# Side-chain replacements in a nanobody against a restriction endonuclease

The target was a restriction endonuclease from Sphingomonas aracearum, or possibly one domain of it.

Target sequence: MPSIKNHLSASFHTQEGRCLYCDQPMWLADPTAFAARWGLSRRQAARHQATAEHLRPKSDGGRDVAANIAAACSYCNHHRHPRGRATPALSPAKYRAHVQRRRARKGWHGFWPLVDVAGGGTPPRPSSVVQL

Starting nanobody, numbered sequentially rather than by an antibody scheme: QVQLQESGGGLVQAGGSLRLSCAASGSDFEYNNVGWYRQAPGKQREFVAISIAGITKDAGSVKGRFTISRDNAKNTVYLQMNSLEPEDTAVYYCNVLTEDGQYWGQGTQVTVSA

The predicted pose of the binder on its target:
């Protein structure tokens, strides 16, 4: 079992299932259930896959350790680490600020607050660890 | 190896404010993930706020009322707690996640009276 998957899962739970950058809900294992819960197509849900985000990239000396692995949705992760570049242009904090500015203008990955349409439930809340 | 010492807890009336501090020993503090957790009697420890690479997030249960910050020059993490409610009564723990592992402080008691 790669340690990266364990680190991703730990960060996902600490972050209460929300992306480090865009704050939208993510999924780890069941895109079909996620899509149904949020009223999304499978293509839309794919953008919300939780992925291992290297805060300091490996090309810059970042290691595959818990302190360097956060959970980010696949869209935010890919756009921070564009193809053909070894080092992202923005630090995590500056990149989050960029994403939040784009989010405020409704220009990120079609970013609107998700609404739970399957069974009338609410989005997963940041809540006490007592839920798991 | 990191050693943590929390301070700033105490008794406060509902609606009041407290500022918790957590002094960390060791090097490379600015690169560590830092956070605050709390545990009320008979309950499991719960997430309050974290700072990851300069990004801060707080739990939904405390949203808007508590703010985590850090002073890297002093190797210190803070939790500014405003608009305190009796349900915020708990032992508050500082947490630091390093490349070598996760470290916890001894905790500081916060008691909010009605």
């Amino acid at each position: 079992m790669p340690s990266i998957k364990n680190h991703l899962s730990a960060s996902f739970h600490t972050q209460e299932g929300r992306c480090l950058y865009c704050d939208q809900p993510m999924w780890l294992a069941d895109p079909t259930a996620f899509a149904a819960r949020w009223g999304l197509s499978r293509r839309q849900a794919a953008r919300h896959q939780a992925t291992a985000e290297h805060l300091r990239p490996k090309s810059d000396g970042g290691r595959d350790v818990a302190a360097n692995i956060a959970a980010a949705c696949s869209y935010c992760n890919h756009h921070r680490h564009p193809r053909g570049r070894a080092t992202p242009a923005l630090s995590p904090a500056k990149y989050r600020a960029h994403v939040q500015r784009r989010r405020a203008r409704k220009g990120w990955h079609g970013f609107w607050p998700l609404v739970d349409v399957a069974g009338g439930g609410t989005p997963p809340r940041p809540s006490s660890v007592v839920q798991l | 190896q990191v050693q943590l010492q929390e301070s700033g807890g105490g008794l406060v009336q509902a609606g009041g404010s407290l500022r918790l501090s957590c002094a960390a020993s060791g090097s490379d503090f600015e690169y560590n993930n830092v956070g605050w957790y709390r545990q009320a009697p008979g309950k499991q420890r719960e997430f309050v706020a974290i700072s990851i690479a300069g990004i801060t997030k707080d739990a939904g249960s405390v949203k808007g009322r508590f703010t985590i910050s850090r002073d890297n020059a002093k190797n210190t993490v803070y939790l500014q707690m405003n608009s305190l409610e009796p349900e915020d009564t708990a032992v508050y723990y500082c947490n630091v996640l390093t490349e070598d592992g996760q470290y916890w402080g001894q905790g500081t008691q916060v008691t909010v009276s009605a």

All structures and binding effects described here came from prediction, and none was measured.

## Mutant 1

Changing glycine 54 to glutamate and lysine 57 to methionine, both in the nanobody's CDR2, gave a large predicted gain over the starting design. Lys57 had formed a salt bridge with target Asp23, but lay close to the like charge of target Arg96. Met57 instead rested against target Gln15, Arg18 and Leu20, and the backbone of binder Asp58 gained a hydrogen bond to that arginine.

Glu54 made no lasting contact, so better packing and less repulsion at 57 seemed the likelier explanation, although neither replacement was tested alone. This mutant became the parent, the design on which further replacements were made.

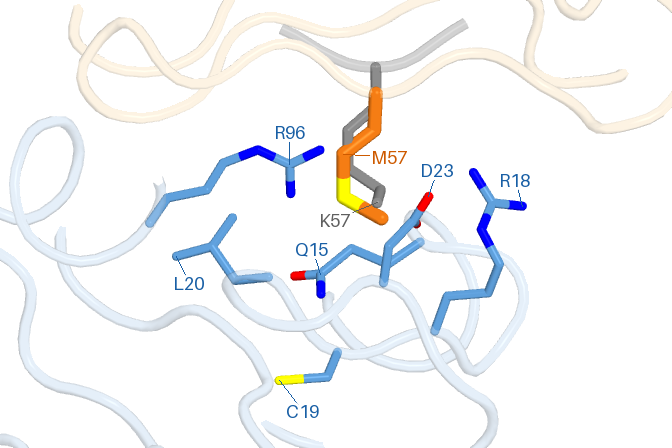
Lysine 57 to methionine, with the old side chain in gray, the new one in orange and target residues, including Gln15, Arg18, Leu20, Asp23 and Arg96, in blue. These views use one predicted model apiece and draw its polar contacts as dashes; the discussion ignores those that don't recur across predictions.

## Mutant 2

Asparagine 33 to serine, isoleucine 52 to valine and methionine 57 to lysine together produced a large predicted loss. In CDR1, Ser33 lacked the asparagine's hydrogen bond to the backbone of target Ala67. Val52 kept target Leu20 but no longer reached target Gln15 or Leu55, while Lys57 recovered both its salt bridge and its proximity to target Arg96. The nanobody shifted, and its Asp58 and Leu97 lost their contacts too.

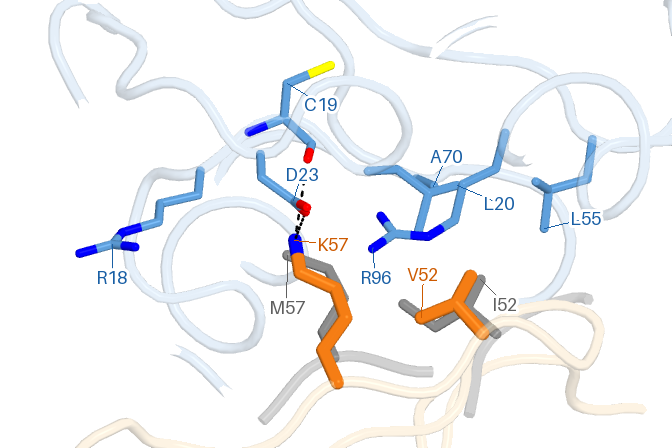
Methionine 57 to lysine and isoleucine 52 to valine, with target Leu20, Asp23, Leu55 and Arg96.

## Mutant 3

With aspartate 28 changed to glycine, the nanobody was expected to be a stronger binder. Neither residue at this CDR1 position made steady contact with the target, so the contacts did not explain the gain. Gly28 joined Glu54 and Met57 in the new parent.

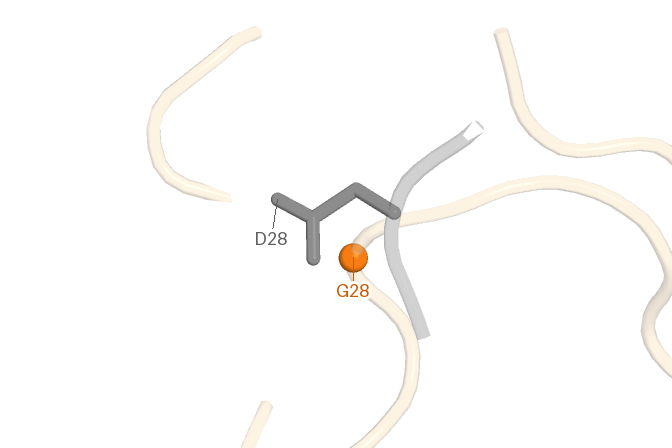
Aspartate 28 to glycine, with no target residue near enough to be drawn.

## Mutant 4

A single CDR2 replacement, isoleucine 55 to lysine, brought a large predicted loss. The isoleucine had nestled against target Leu20, Tyr21, Pro92, Ala93 and Arg96, whereas the mutant could not be placed reliably on the target. A positive charge was plausibly a poor match for a mostly nonpolar patch bordered by an arginine.

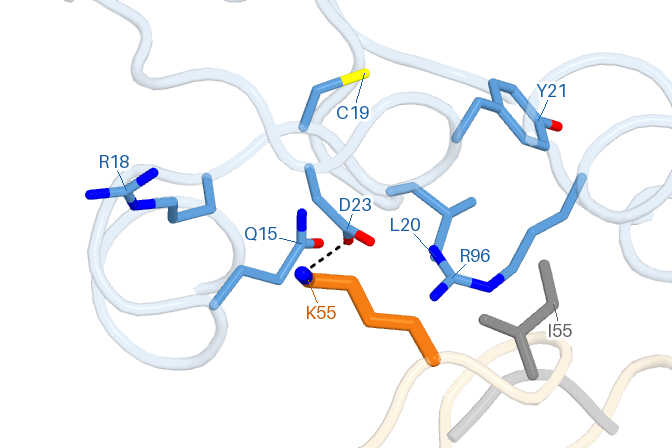
Isoleucine 55 to lysine, shown with target Leu20, Tyr21, Asp23 and Arg96.

## Mutant 5

The mutant combining asparagine 33 to phenylalanine, alanine 59 to arginine and glutamate 99 to valine was expected to be a weaker binder. Phe33 lay against target Ser11, Leu55, Ala67, Ile69 and Ala70, but its ring could not supply the asparagine's hydrogen bond. Arg59 bonded to the backbone of target Gln15 while approaching the like charge of target Arg18. In CDR3, Val99 still touched target Val65 but gave up a salt bridge with target Arg63.

As the pose moved, binder Asn32 took over the bond to target Ala67, and binder Gly60 lost one to target Glu16. The less favorable charges may have outweighed the added packing.

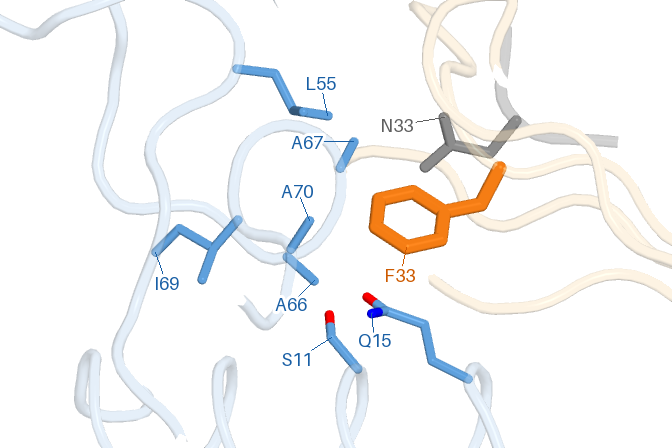
Asparagine 33 to phenylalanine among target Ser11, Leu55, Ala67, Ile69 and Ala70.

## Mutant 6

Leucine 97 to glutamine, in CDR3, led to a predicted loss. Both side chains sat against target Ala66 and Ala67, so the partners were unchanged. The difference probably lay in chemistry, since alanine methyl groups offer a polar amide little in return for the water it sheds.

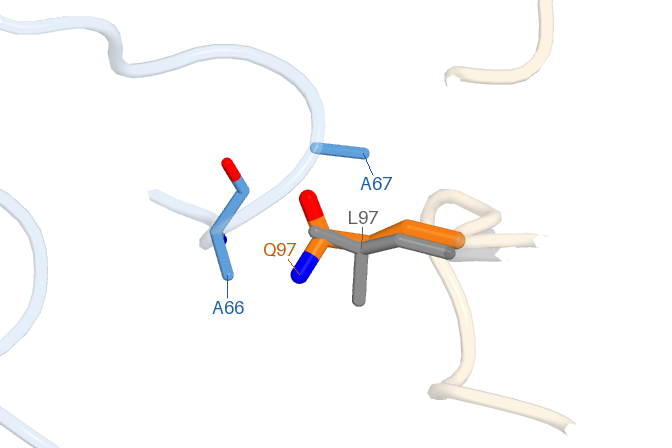
Leucine 97 to glutamine beside target Ala66 and Ala67.

## Mutant 7

When isoleucine 55 to lysine was paired with leucine 97 to glutamine, the predicted loss was large. Lys55 left target Tyr21, Pro92 and Ala93 and formed a salt bridge with target Asp23, though still near the positive Arg96. Gln97 only grazed target Ala67.

In the altered pose, binder Tyr31 and Glu54 gained contacts, but binder Phe47, Ile50 and Ile52 parted from target Glu16, Thr14 and Leu55, respectively. The new salt bridge apparently could not pay for the repulsion and lost packing.

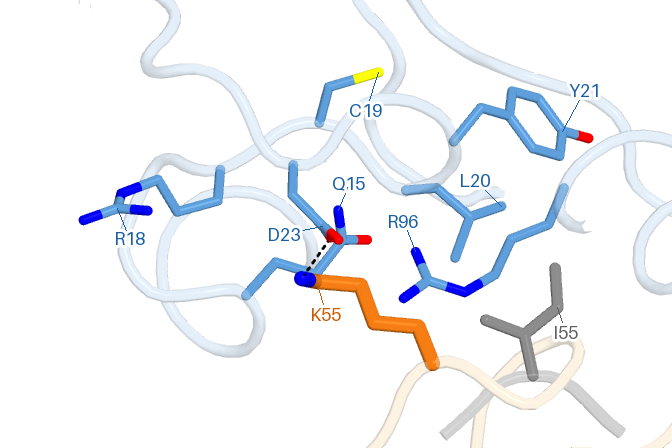
Isoleucine 55 to lysine, with target Gln15, Arg18, Leu20, Asp23 and Arg96.

## Mutant 8

Changing isoleucine 52 to phenylalanine, isoleucine 55 to valine and threonine 98 to phenylalanine was expected to make a much weaker binder. In the parent, Ile52 met target Leu20 and Leu55, Ile55 covered the adjoining patch, and Thr98 just brushed target Ala67. No dependable arrangement emerged for the mutant. Crowding at 52 or reduced coverage at 55 was plausible, but the effects could not be separated.

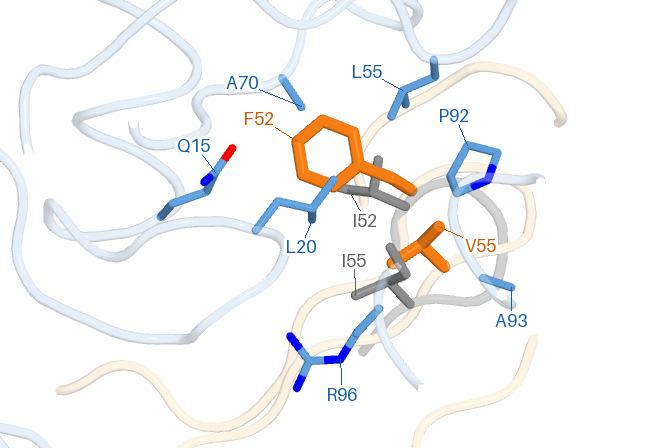
Isoleucine 52 to phenylalanine and isoleucine 55 to valine, with target Leu20, Leu55, Pro92 and Arg96.

## Mutant 9

Isoleucine 50 to leucine, isoleucine 55 to valine and alanine 59 to methionine resulted in a large predicted loss. Leu50 kept target Thr14 and added Gln15, the shorter Val55 lost target Tyr21, and Met59 found no steady partner. The pose changed, separating binder Ala53, Gly60 and Leu97 from target Pro92, Glu16 and Ala67, respectively. All the replacements preserved nonpolar character, which suggested a problem of shape.

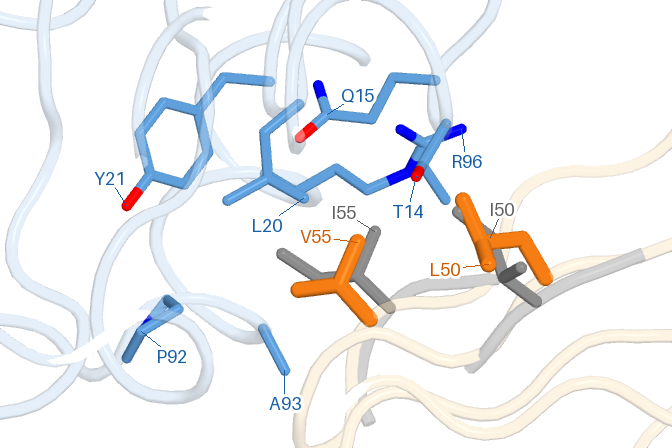
Isoleucine 55 to valine and isoleucine 50 to leucine, with target Thr14, Gln15, Leu20, Tyr21 and Pro92.

## Mutant 10

For isoleucine 55 to leucine with leucine 97 to tyrosine, the prediction was a large loss. The parent residues had covered the target patches around Leu20 and Ala67, respectively. The mutant's placement was too uncertain to show whether the altered branching, the bulky ring or both were responsible.

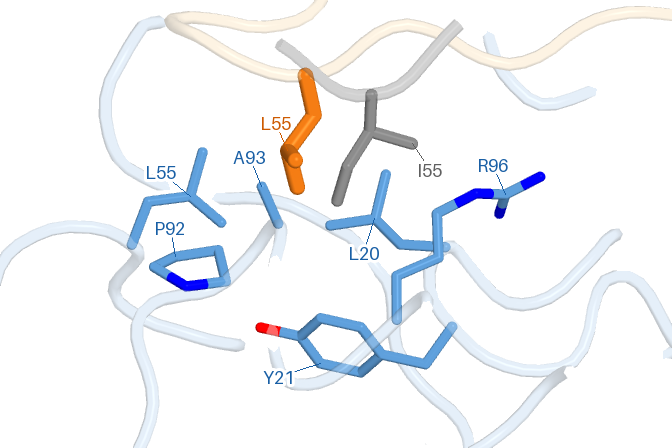
Isoleucine 55 to leucine, shown with target Leu20, Tyr21, Pro92, Ala93 and Arg96.

## Mutant 11

Isoleucine 52 to phenylalanine, this time with isoleucine 55 to asparagine, was expected to yield a far weaker binder. Both isoleucines had leaned on target Leu20, and exchanging them for a ring and a short amide may have disrupted that shared packing. There was no trustworthy model of the complex against which to check this.

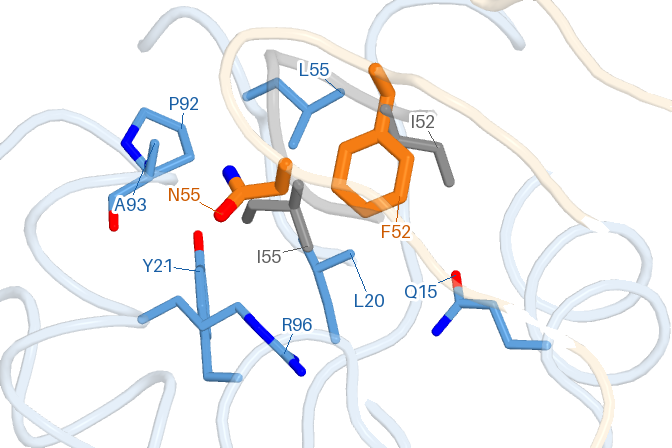
Isoleucine 55 to asparagine and isoleucine 52 to phenylalanine, laid onto the parent's pose, with target Leu20, Tyr21, Leu55 and Pro92.

## Mutant 12

Combining isoleucine 52 to valine, methionine 57 to histidine and glutamate 99 to tyrosine caused a large predicted loss. The first two replacements altered side chains that had flanked target Leu20, and the third removed the charge that paired with target Arg63. The new contacts could not be established, leaving the share of each replacement unknown.

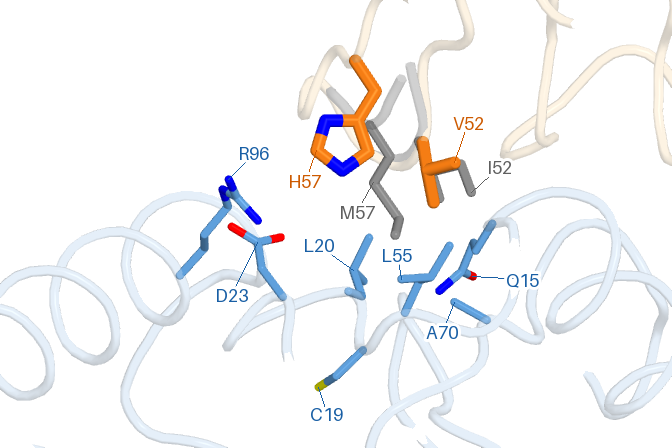
Methionine 57 to histidine and isoleucine 52 to valine, with target Gln15, Leu20, Asp23 and Leu55.

## Mutant 13

On its own, isoleucine 55 to leucine gave a large predicted loss. The leucine retained target Leu20, Pro92, Ala93 and Arg96 but missed Tyr21. Nearby, binder Ile52 came away from target Leu20, and binder Ala53 from target Leu55 and Pro92. A new hydrogen bond from the backbone of binder Thr56 to target Arg96 did not compensate. Simply moving a methyl branch seemed enough to loosen the neighboring part of CDR2.

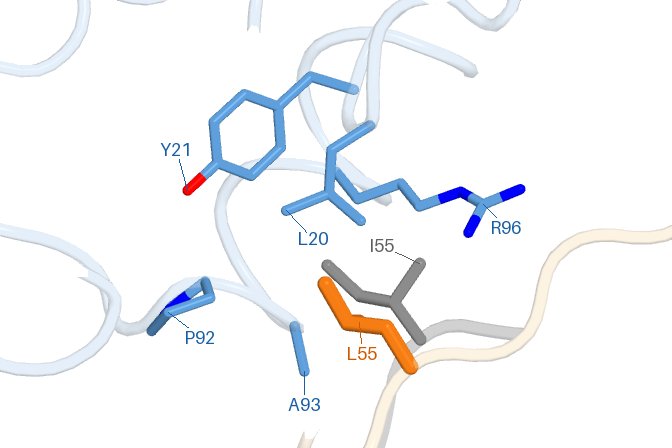
Isoleucine 55 to leucine amid target Leu20, Tyr21, Pro92, Ala93 and Arg96.

## Mutant 14

With methionine 57 changed to leucine, the design was expected to be a much weaker binder. Methionine had spanned target Gln15, Arg18 and Leu20, of which leucine reached only Gln15. The site therefore appeared to reward a long, flexible, unbranched side chain more than hydrophobicity as such.

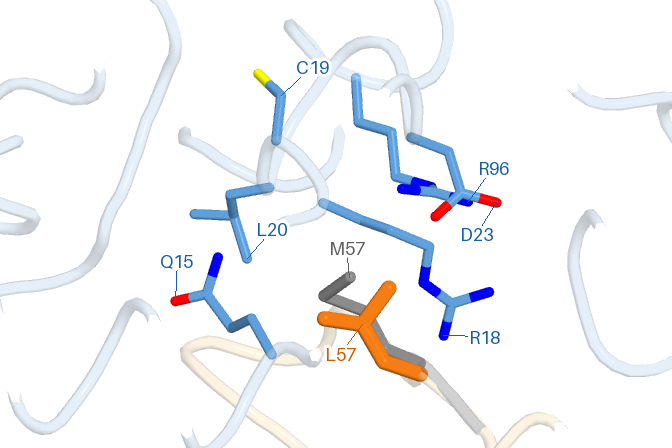
Methionine 57 to leucine, with target Gln15, Arg18 and Leu20.

## Mutant 15

Asparagine 33 to threonine, glutamate 54 to tyrosine and aspartate 58 to asparagine added up to a large predicted loss. Thr33 lost both the hydrogen bond and the packing with target Ala67. Tyr54 found no stable contact where glutamate had skimmed target Ala93, while Asn58 preserved its main-chain bond to target Arg18. The clearest damage was at 33, although that replacement was not isolated.

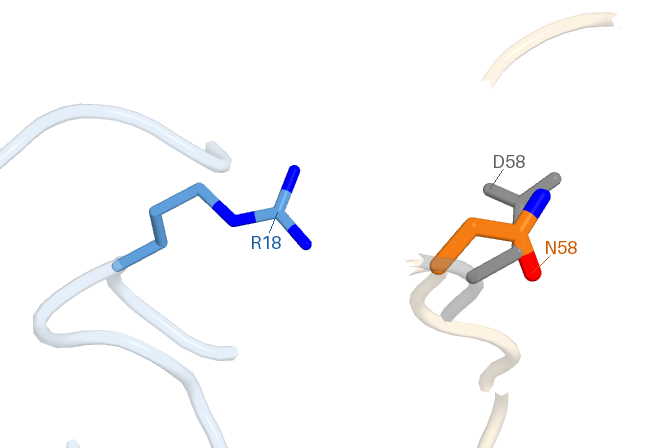
Aspartate 58 to asparagine beside target Arg18.

## Mutant 16

Lengthening asparagine 33 to glutamine left predicted binding essentially unchanged. Gln33 no longer packed against target Ala67 but still hydrogen-bonded to its backbone, suggesting that the bond was the more important interaction. The parent kept Asn33.

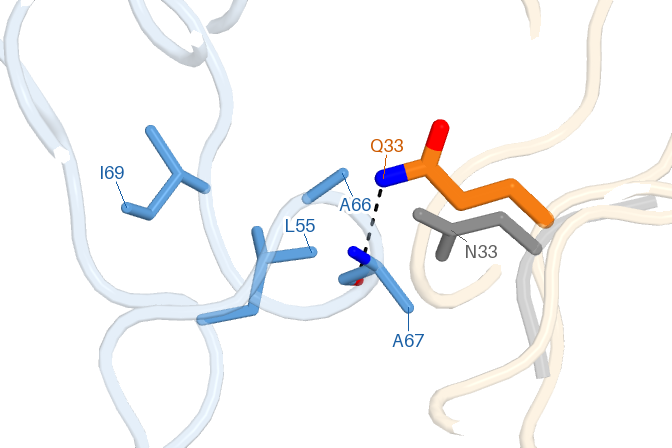
Asparagine 33 to glutamine near target Leu55, Ala66, Ala67 and Ile69.

## Mutant 17

The mutant carrying isoleucine 55 to leucine, aspartate 58 to asparagine and leucine 97 to valine was expected to be a far weaker binder. Much as in mutant 13, target Tyr21 was lost and binder Ile52 and Ala53 shed contacts, despite the added bond from binder Thr56. Asn58 kept its backbone bond, and the smaller Val97 reached target Ala66 but not Ala67. Given its effect alone, the leucine at 55 could have accounted for much of the loss.

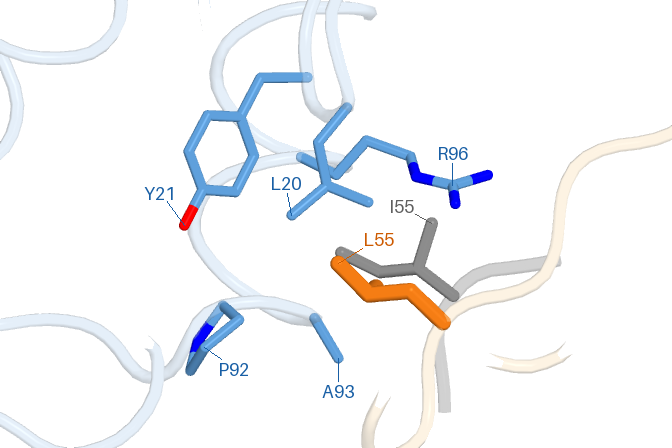
Isoleucine 55 to leucine, with target Leu20, Tyr21, Pro92 and Arg96.

## Mutant 18

Asparagine 33 to lysine, isoleucine 55 to glutamine and leucine 97 to glutamine together produced a predicted gain. Lys33 exchanged the bond to target Ala67 for hydrogen bonds to target Ser11 and the backbones of Ala66 and Ile69, while lying along target Leu55 and Ala67. Gln55 gave up target Tyr21, Pro92 and Ala93 but stayed against Leu20 and Arg96, and it hydrogen-bonded to target Gln15, Asp23 and the Cys19 backbone. Gln97 made only glancing contact with target Ala67.

The nanobody settled differently, bringing its Tyr31 onto target Arg56 and Pro92 and moving its Ala53 from target Leu55 to Leu20. Binder Phe47 lost target Glu16, and binder Met57 lost target Arg18.

Because Gln97 alone had been unfavorable, the gain probably came from Lys33, Gln55 or both. Glutamine may have reached the polar groups around target Asp23 without the repulsion that lysine met there. All three replacements were carried forward.

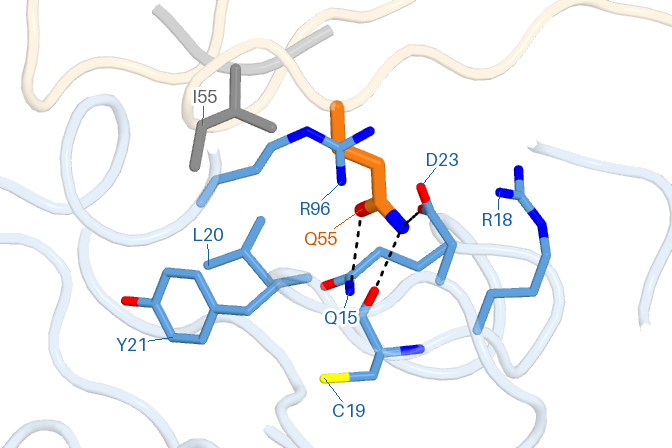
Isoleucine 55 to glutamine among target Gln15, Cys19, Leu20, Asp23 and Arg96.

## The resulting design

Mutant 18 was the best design overall, with a confidently modelled interface and a large predicted gain over the start. It differed from the starting nanobody by Gly28, Lys33, Glu54, Gln55, Met57 and Gln97.

Final sequence: QVQLQESGGGLVQAGGSLRLSCAASGSGFEYNKVGWYRQAPGKQREFVAISIAEQTMDAGSVKGRFTISRDNAKNTVYLQMNSLEPEDTAVYYCNVQTEDGQYWGQGTQVTVSA

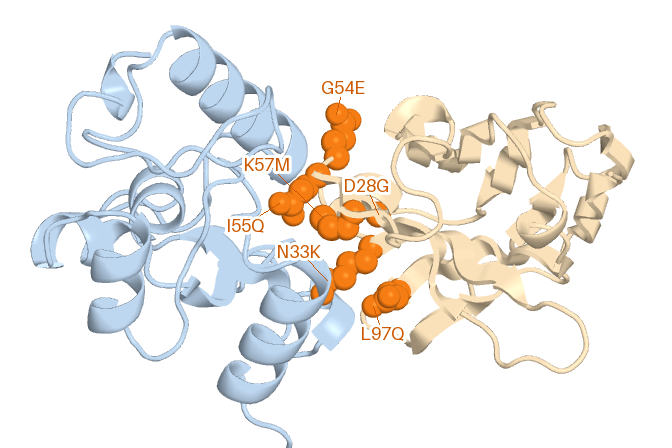
The whole final complex, with the target in pale blue, the binder in pale orange and the side chains that differ from the start as orange spheres.

## What this target wanted from a binder

The predictions favored a closely fitted CDR2 around target Leu20 and Gln15, built from binder Ile52, Ala53, residue 55 and Met57, with Ile50 resting on target Thr14. Position 55 did best with isoleucine on the nonpolar patch or, alongside Lys33 and Gln97, with glutamine bonding to the adjacent polar groups. Position 57 favored the length and neutrality of methionine.

In CDR1, the preferred side chains at 33 could donate hydrogen bonds to the target backbone around Ala67. Asparagine and glutamine were comparable, and lysine featured in the best combination. In the final CDR3, Glu99 and Asp100 both formed salt bridges with target Arg63, and Glu99 also engaged target Val65 and Asn68, which argued for keeping acidic residues there. At 97, leucine was preferred to glutamine when nothing else changed.

The predictions disfavored leucine or lysine at binder position 55 and leucine at 57, each tested alone. Serine or threonine at 33, valine or phenylalanine at 52, valine or asparagine at 55 and removal of the charge at 99 also fared poorly, but were seen only in combinations. Overall, the models favored exact shape and well-placed hydrogen bonds, and even conservative hydrophobic exchanges in CDR2 could carry a large predicted cost.